A nanobody against an SGNH hydrolase-type esterase

Our target is an SGNH hydrolase-type esterase domain-containing protein from Micrococcales.

Target sequence: MPAQPSAPQVRVTVYGSCVARDTMDLAGGDRFDVVAYIARQSLLSAGHDAAARFPADAQIDSEFQRRMMTGDFAGNLEQRLAEAAPETDVLLWDLADERHGVHLFDDGGVVTRSIDIVRVPEVVAAVDGARHLPFGTDEHFALWAPRAEHLRDVLTELGLLEKTIVLQVPWALVTTDGKSTPWSMGTSAREANAAYHRYYERLRELGFTIIELQPLGVLADPEHRWGLAPFHYTREVYEEITTRVFAQLDARREGTGQSGGAGESGAGE

Starting nanobody, numbered sequentially along the chain: DVQLQESGGGLVQAGGSLRLSCAASGSIDDFLIVGWWRQAPGKEREFVARINSYGIIHLADSVKGRFTISIDSAENTLALQMNRLKPEDTAVYYCFAFDDQRYWGQGTQVTVSS

Predicted complex (target, then binder):
Amino acid sequence: MPAQPSAPQVRVTVYGSCVARDTMDLAGGDRFDVVAYIARQSLLSAGHDAAARFPADAQIDSEFQRRMMTGDFAGNLEQRLAEAAPETDVLLWDLADERHGVHLFDDGGVVTRSIDIVRVPEVVAAVDGARHLPFGTDEHFALWAPRAEHLRDVLTELGLLEKTIVLQVPWALVTTDGKSTPWSMGTSAREANAAYHRYYERLRELGFTIIELQPLGVLADPEHRWGLAPFHYTREVYEEITTRVFAQLDARREGTGQSGGAGESGAGE
Amino acid sequence: DVQLQESGGGLVQAGGSLRLSCAASGSIDDFLIVGWWRQAPGKEREFVARINSYGIIHLADSVKGRFTISIDSAENTLALQMNRLKPEDTAVYYCFAFDDQRYWGQGTQVTVSS
Repeated sequence: MPAQPSAPQVRVTVYGSCVARDTMDLAGGDRFDVVAYIARQSLLSAGHDAAARFPADAQIDSEFQRRMMTGDFAGNLEQRLAEAAPETDVLLWDLADERHGVHLFDDGGVVTRSIDIVRVPEVVAAVDGARHLPFGTDEHFALWAPRAEHLRDVLTELGLLEKTIVLQVPWALVTTDGKSTPWSMGTSAREANAAYHRYYERLRELGFTIIELQPLGVLADPEHRWGLAPFHYTREVYEEITTRVFAQLDARREGTGQSGGAGESGAGE
Repeated sequence: DVQLQESGGGLVQAGGSLRLSCAASGSIDDFLIVGWWRQAPGKEREFVARINSYGIIHLADSVKGRFTISIDSAENTLALQMNRLKPEDTAVYYCFAFDDQRYWGQGTQVTVSS
């Protein structure tokens, strides 16, 4: 039987990937209790069912990866959020998995082009007939922006909107040793940060609370557990995110929440 | 579906020691977090100890210096070594694991007599 954690831990649902997860693992300490983690899933997949396309014979050793892939094929984001809502004190949302784009099928199904798919031949075959829609293109954003508005409405219905914090952490331009970060999926950190800009601005227009870190305060760690990438940060970056999350939660507890950018004053709301 | 089974609970005098074990149906090394929680009669369940996927250990302040959490990968078990037990440690102890959702064991009773 599930049990509730004792105070003072904050119960966290994560919609995202390594940015929010590593924040919890490296900087969250005893203060966070992660109760749900929804990864490998673009917002474009939500409600756009392709479950019938998932190969029953796929050989996937990790049950976690199987659940993430089958959930994405089913477009199950809203179901997962509804299940987590009663136990959620804060929802952390990062857009890292959007970077992959999606597979679009002629029948309207959508599957996230996640890194896990490329390692499973049966799943690769299952998405072969789809069109790839890259992140950051005008077409991707045109489809994504209305889905972000829909998600806001879903979060409102679930009582989660005021509990949601979007994590806007730029891709690091440099590593701790001063070298430029490598490109990821053919995209430099500078190009990626430019591409993400309108997505975050759309979320601001929709009224989401966003924690934004500045590029000067963000470095990649060549020794990161997941390897060097512009979105694999130093511990100090994750500590700053944690500090701002708690500042935002403290402000909400005092009955005052305001939207705002990143900075030394903490989350604007 | 993941199954967690605790063992090693029992009655011990104050100042004594117990070692709890938790066996998992899947590989314990595949979880993002494994740990222990406890629930005393009439109280809410409270955090005791955890190990995350980075190998970072967190212990509740009330048990620091007395309890040790560890993974035995060869036996596929999570352990909680509890030393210098106090009557306040009396509780049902639950094994806990997390990957994308939470899994709980059935609990094992620890009773510390004064």

Nothing here is measured in a laboratory: every structure and every effect on binding is a model's prediction.

We begin in the binder's CDR3 loop with F98Y+D100E. F98 lies against the target strand from V34 to Y37. D100 shares a backbone hydrogen bond with target Y37, rests against Y37, F64 and M68, and forms salt bridges with R67 and R80. The pair underperforms the starting design in silico. The model cannot place the variant reliably, and with both swaps made together we cannot assign the blame.

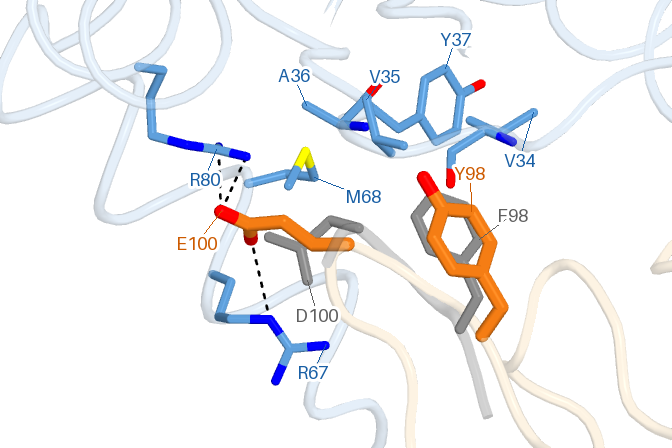
F98Y+D100E near target V34 to Y37, R67 and R80, with old side chains in gray, new ones in orange and target residues in blue. Dashes in these pictures mark polar contacts in a single prediction; the text counts only contacts that most of the models share.

Round two takes D100E alone, lengthening the acid that pairs with target R67 and R80. Against the starting design, this is a predicted loss. Again the pose is uncertain. Glutamate keeps the charge, so reach probably matters: with the backbone tied to the target strand, an extra methylene may put the carboxylate in a poorer position.

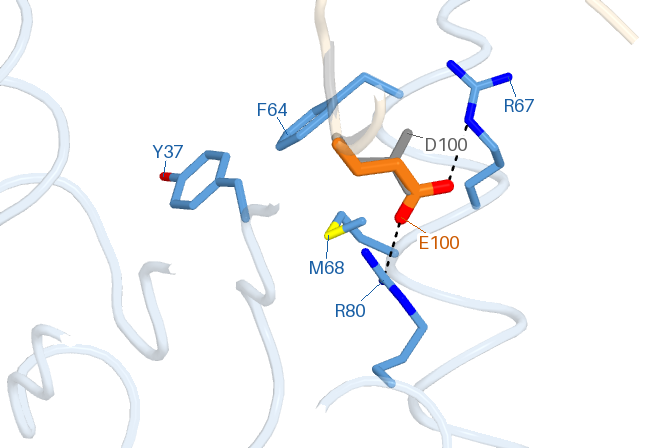
D100E among target Y37, F64, R67, M68 and R80.

Next, D100Y puts an aromatic ring where the binder's aspartate touches target Y37, F64 and M68. The variant scores below the starting design. There is no dependable pose to inspect, but tyrosine gives up the charge and needs much more room, and either could count against it.

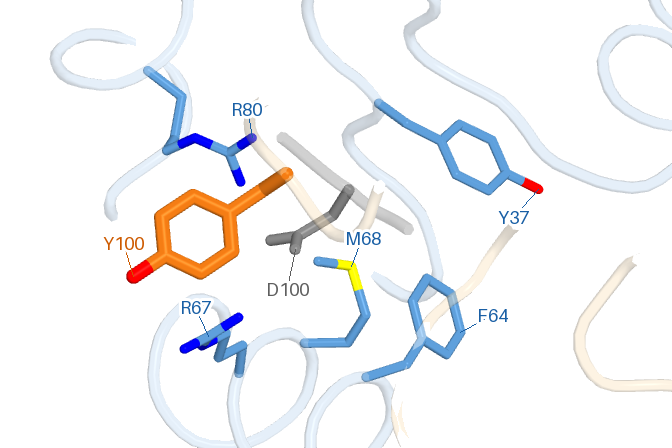
D100Y with target Y37, F64, R67, M68 and R80.

Further along CDR3, we try R102K. The binder's arginine makes a salt bridge with target D33 and leans on V35. The modelled interface deteriorates, and the starting design remains the current lead. The model settles on no clear arrangement. Since lysine is also positive, the difference may lie in arginine's flat guanidinium group, which offers a carboxylate more ways to hydrogen bond.

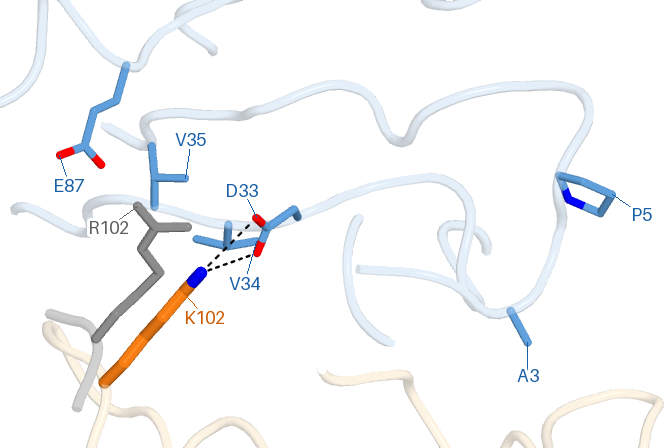
R102K beside target D33, V35 and E87.

Round five is D99Q, at a binder residue that touches target F64 and forms a salt bridge with R67. This outperforms the starting design in silico and becomes the current lead. Q99 keeps the F64 contact and meets R67 through a hydrogen bond. Next door, binder D100 now rests against R67 and loses its salt bridge with R80. Perhaps R67 is well enough served by one acid, leaving position 99 better suited to a neutral amide.

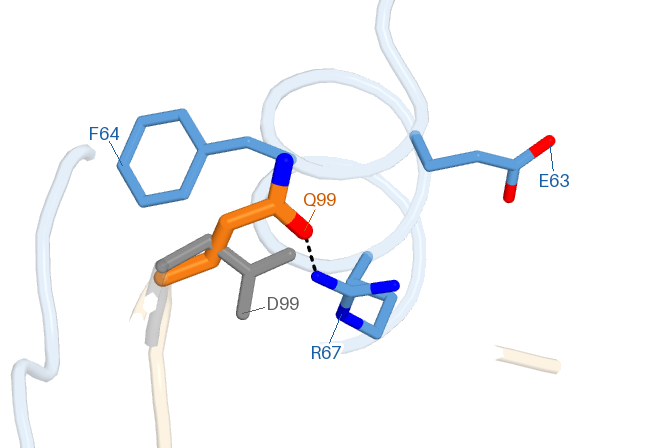
D99Q with target E63, F64 and R67.

We move to CDR2 for S53G+Y54H. The binder's S53 hydrogen bonds to target R225 through its backbone, while Y54 hydrogen bonds to D22 and nestles among D22, D25, L26 and R225. The combination scores below the current lead. G53 keeps the backbone bond and H54 keeps the other neighbours, but contact with D22 is gone. That is a plausible cause, although glycine's flexibility could contribute too.

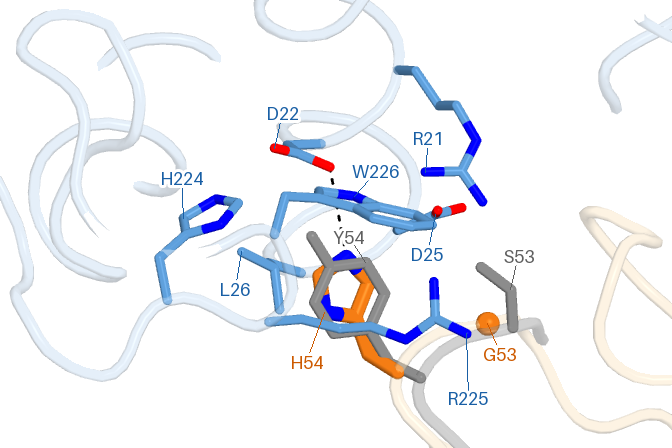
S53G+Y54H near target D22, D25, L26 and R225.

Staying in CDR2, R50Q replaces a binder arginine that hydrogen bonds to the backbone of target G29 and F32. The result is a predicted loss. The variant's placement is unresolved, so we can only infer that the shorter, neutral glutamine struggles to reach those backbone carbonyls.

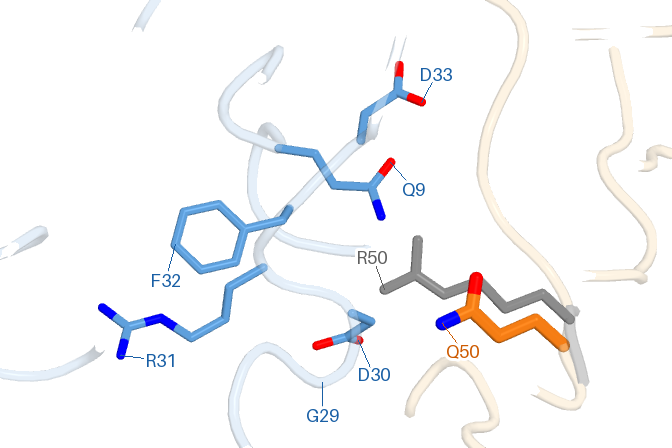
R50Q by target G29, D30, F32 and D33.

Round eight, D100R, reverses a charge. In the current lead, binder D100 has backbone bonds to target Y37 and R80, touches M68 and forms a salt bridge with R67. The modelled interface deteriorates sharply. No trustworthy pose emerges, but a long positive side chain beside the target's arginines would be expected to bring both repulsion and crowding.

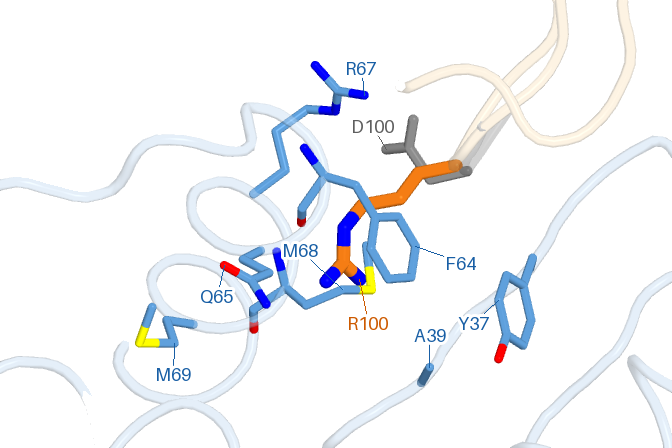
D100R laid onto the earlier design's pose, with target Y37, F64, R67 and M68.

Its neighbour is next, with Q101I. The binder's glutamine only grazes target V35. The variant scores about level with the current lead, and we keep glutamine. Isoleucine just brushes V35 and R80, while binder D61 gains a hydrogen bond to target S6 elsewhere. Position 101 seems too peripheral for this swap to matter.

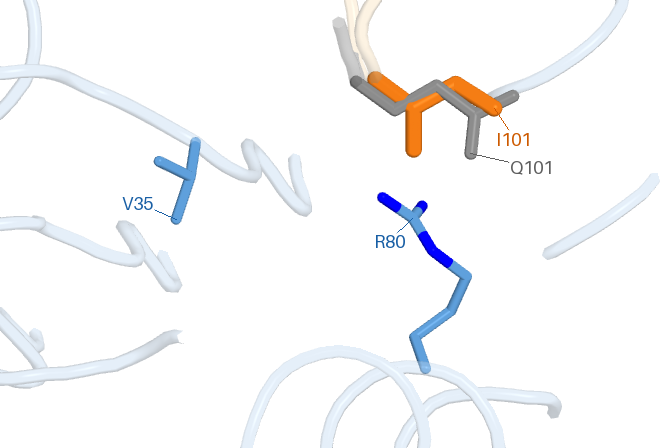
Q101I with target V35 and R80.

Round ten combines Y54F+R102Y. Binder Y54 hydrogen bonds to target D22, and R102 by now forms salt bridges with both D33 and E87. Here we get a large predicted loss. The model offers no reliable complex. Phenylalanine lacks the hydroxyl and tyrosine lacks the charge, so both polar anchors are presumably weakened, but we cannot separate their shares.

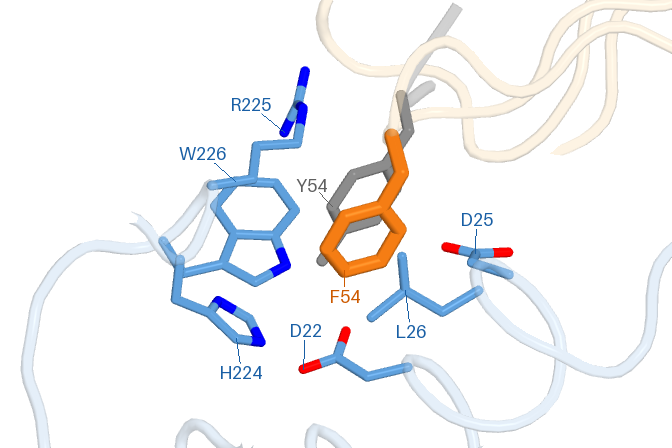
Y54F, from the pair Y54F+R102Y, near target D22, D25, L26 and R225.

Now to CDR1 and I33T, where the binder's isoleucine has no consistent contact with the target. The modelled interface improves, and T33 joins Q99 in the current lead. Threonine makes only glancing contact with target D25, and binder H58 gains a hydrogen bond to the backbone of G29. A smaller, polar residue may sit more comfortably near that acid, but these contacts do not clearly explain the gain.

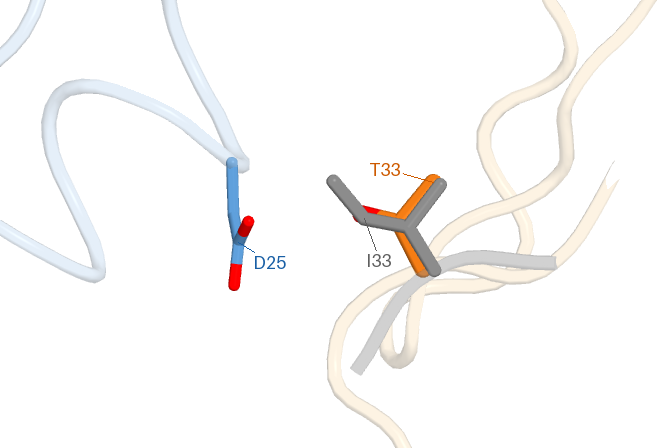
I33T near target D25.

Round twelve is S53I+F98L. Binder S53 holds target R225 through its backbone, and F98 covers V34 to Y37. Together the swaps score above the current lead, and both are carried forward. I53 keeps the backbone bond and adds contact with target W226, while L98 touches just V34. Elsewhere, binder D30 picks up target S62 and E63, H58 loses its new hydrogen bond, and D100 eases away from F64 and R67. Burying isoleucine against tryptophan is an appealing explanation, but neither swap is tested alone.

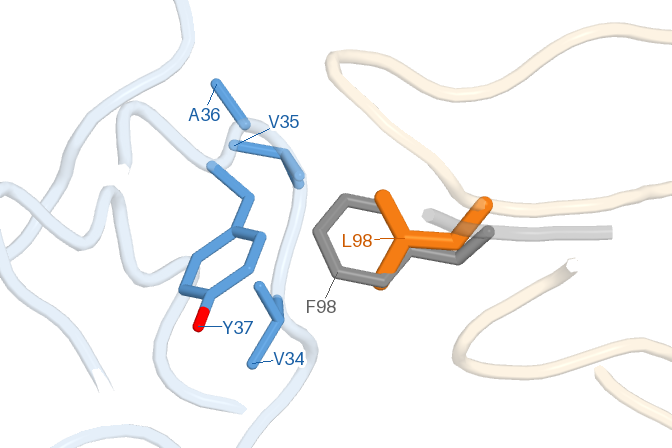
F98L, from the pair S53I+F98L, along target V34, V35, A36 and Y37.

Then comes D100V. At this point, the steady contacts of binder D100 are its backbone bonds to target Y37 and R80. The variant underperforms in silico by a wide margin. Yet valine keeps both bonds and even adds contact with R67 and M68. The contacts alone do not account for this; the aspartate's charge may matter near those arginines even without a steady salt bridge.

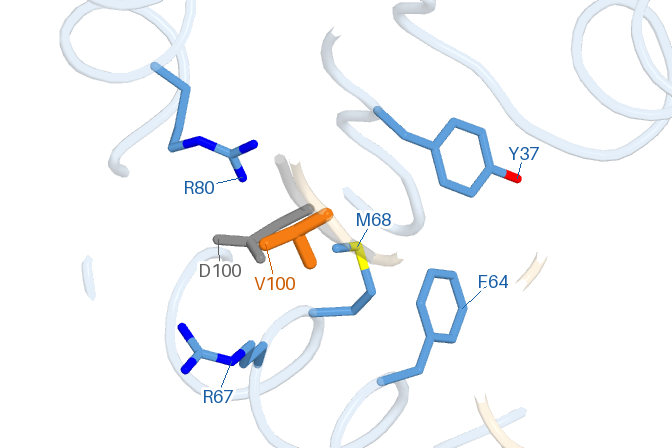
D100V among target Y37, R67, M68 and R80.

With L98I, we shift the branch point of the binder side chain resting on target V34. This scores below the current lead. Isoleucine keeps V34 and reaches Y37, but over in CDR2, binder Y54 loses its close contact with target D22. Branching next to the backbone may nudge the whole nanobody into a less favorable position.

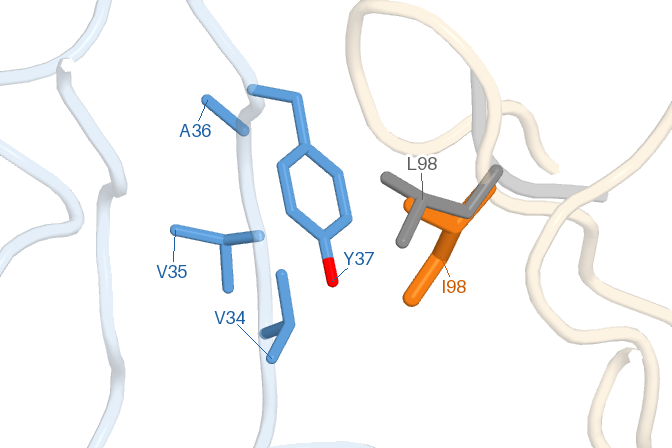
L98I along target V34 to Y37.

Round fifteen revisits D100E in the current lead, where the binder's aspartate is held by its backbone bonds to target Y37 and R80. It is a predicted loss. Glutamate preserves those bonds, forms a salt bridge with R67 and lies against R80, so the contacts give no obvious reason. Taking all the variants here together, the site appears to favor a side chain that is both short and acidic.

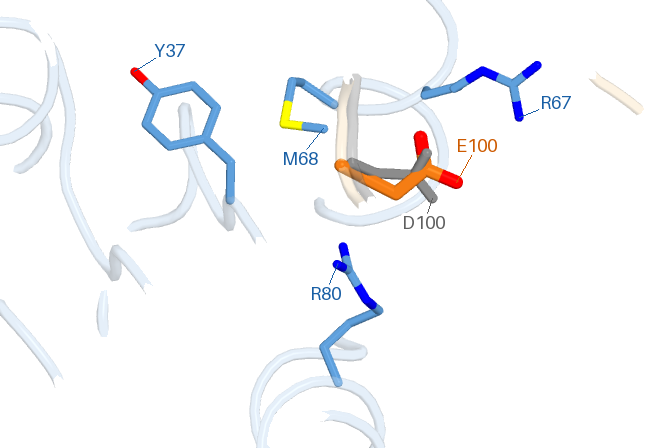
D100E with target Y37, R67, M68 and R80.

Back in CDR1, L32F enlarges a binder residue that sits against target R21 and Y37. It outperforms the current lead in silico and is kept. The ring retains both neighbours and extends to target F64. Meanwhile, binder R50 gains a salt bridge with target D33, and D100 regains one with R67. Phenylalanine probably fills the space by the target's aromatic residues more completely, helping the other loops settle.

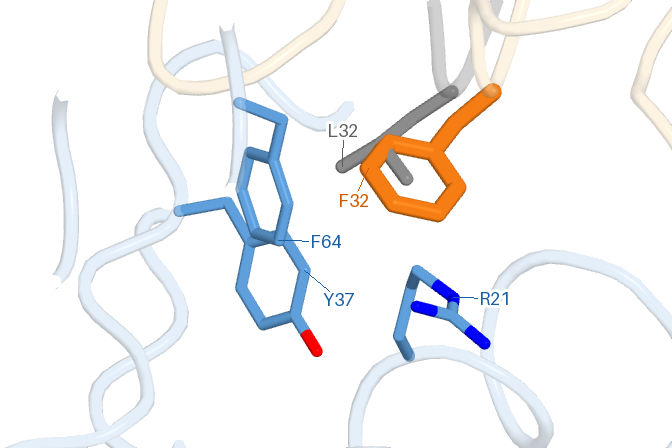
L32F with target R21, Y37 and F64.

That gives us the best design overall, carrying L32F+I33T+S53I+F98L+D99Q. It scores far above the starting nanobody, and the model is confident in its interface.

Final sequence: DVQLQESGGGLVQAGGSLRLSCAASGSIDDFFTVGWWRQAPGKEREFVARINIYGIIHLADSVKGRFTISIDSAENTLALQMNRLKPEDTAVYYCFALQDQRYWGQGTQVTVSS

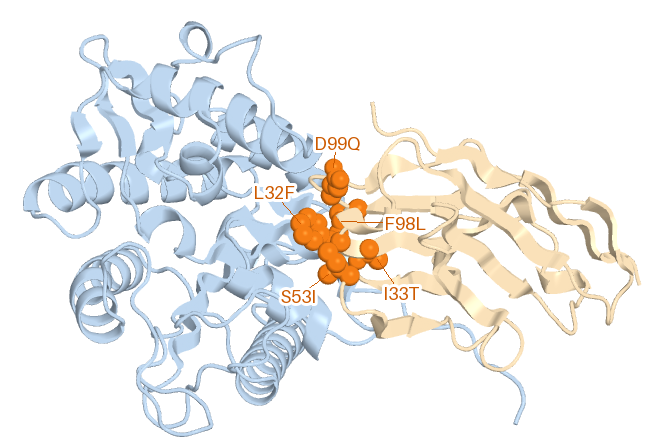
The whole final complex, with the target in pale blue, the binder in pale orange and the side chains that differ from the start as orange spheres.

So what does this target want? In CDR3, the predictions favor aspartate at binder position 100, with its backbone paired to target Y37 and its charge beside R67. They favor a neutral glutamine at 99, also meeting R67, and arginine at 102 for target D33 and E87. In CDR2, they favor arginine at 50 for the backbone of target G29 and F32 and the charge of D33. Tyrosine at 54, hydrogen bonded to target D22, looks worth keeping, though it is only ever changed alongside another residue.

Around those polar anchors, the predictions favor an aromatic ring at binder position 32, against target R21, Y37 and F64, with a small polar threonine at 33. Isoleucine at 53 against target W226 and leucine at 98 against V34 are supported as a pair. They argue against longer, hydrophobic or positive side chains at 100, against replacing either anchoring arginine, and against isoleucine at 98. Even swaps that preserve charge, or that add contacts, can lower the predicted binding on this surface.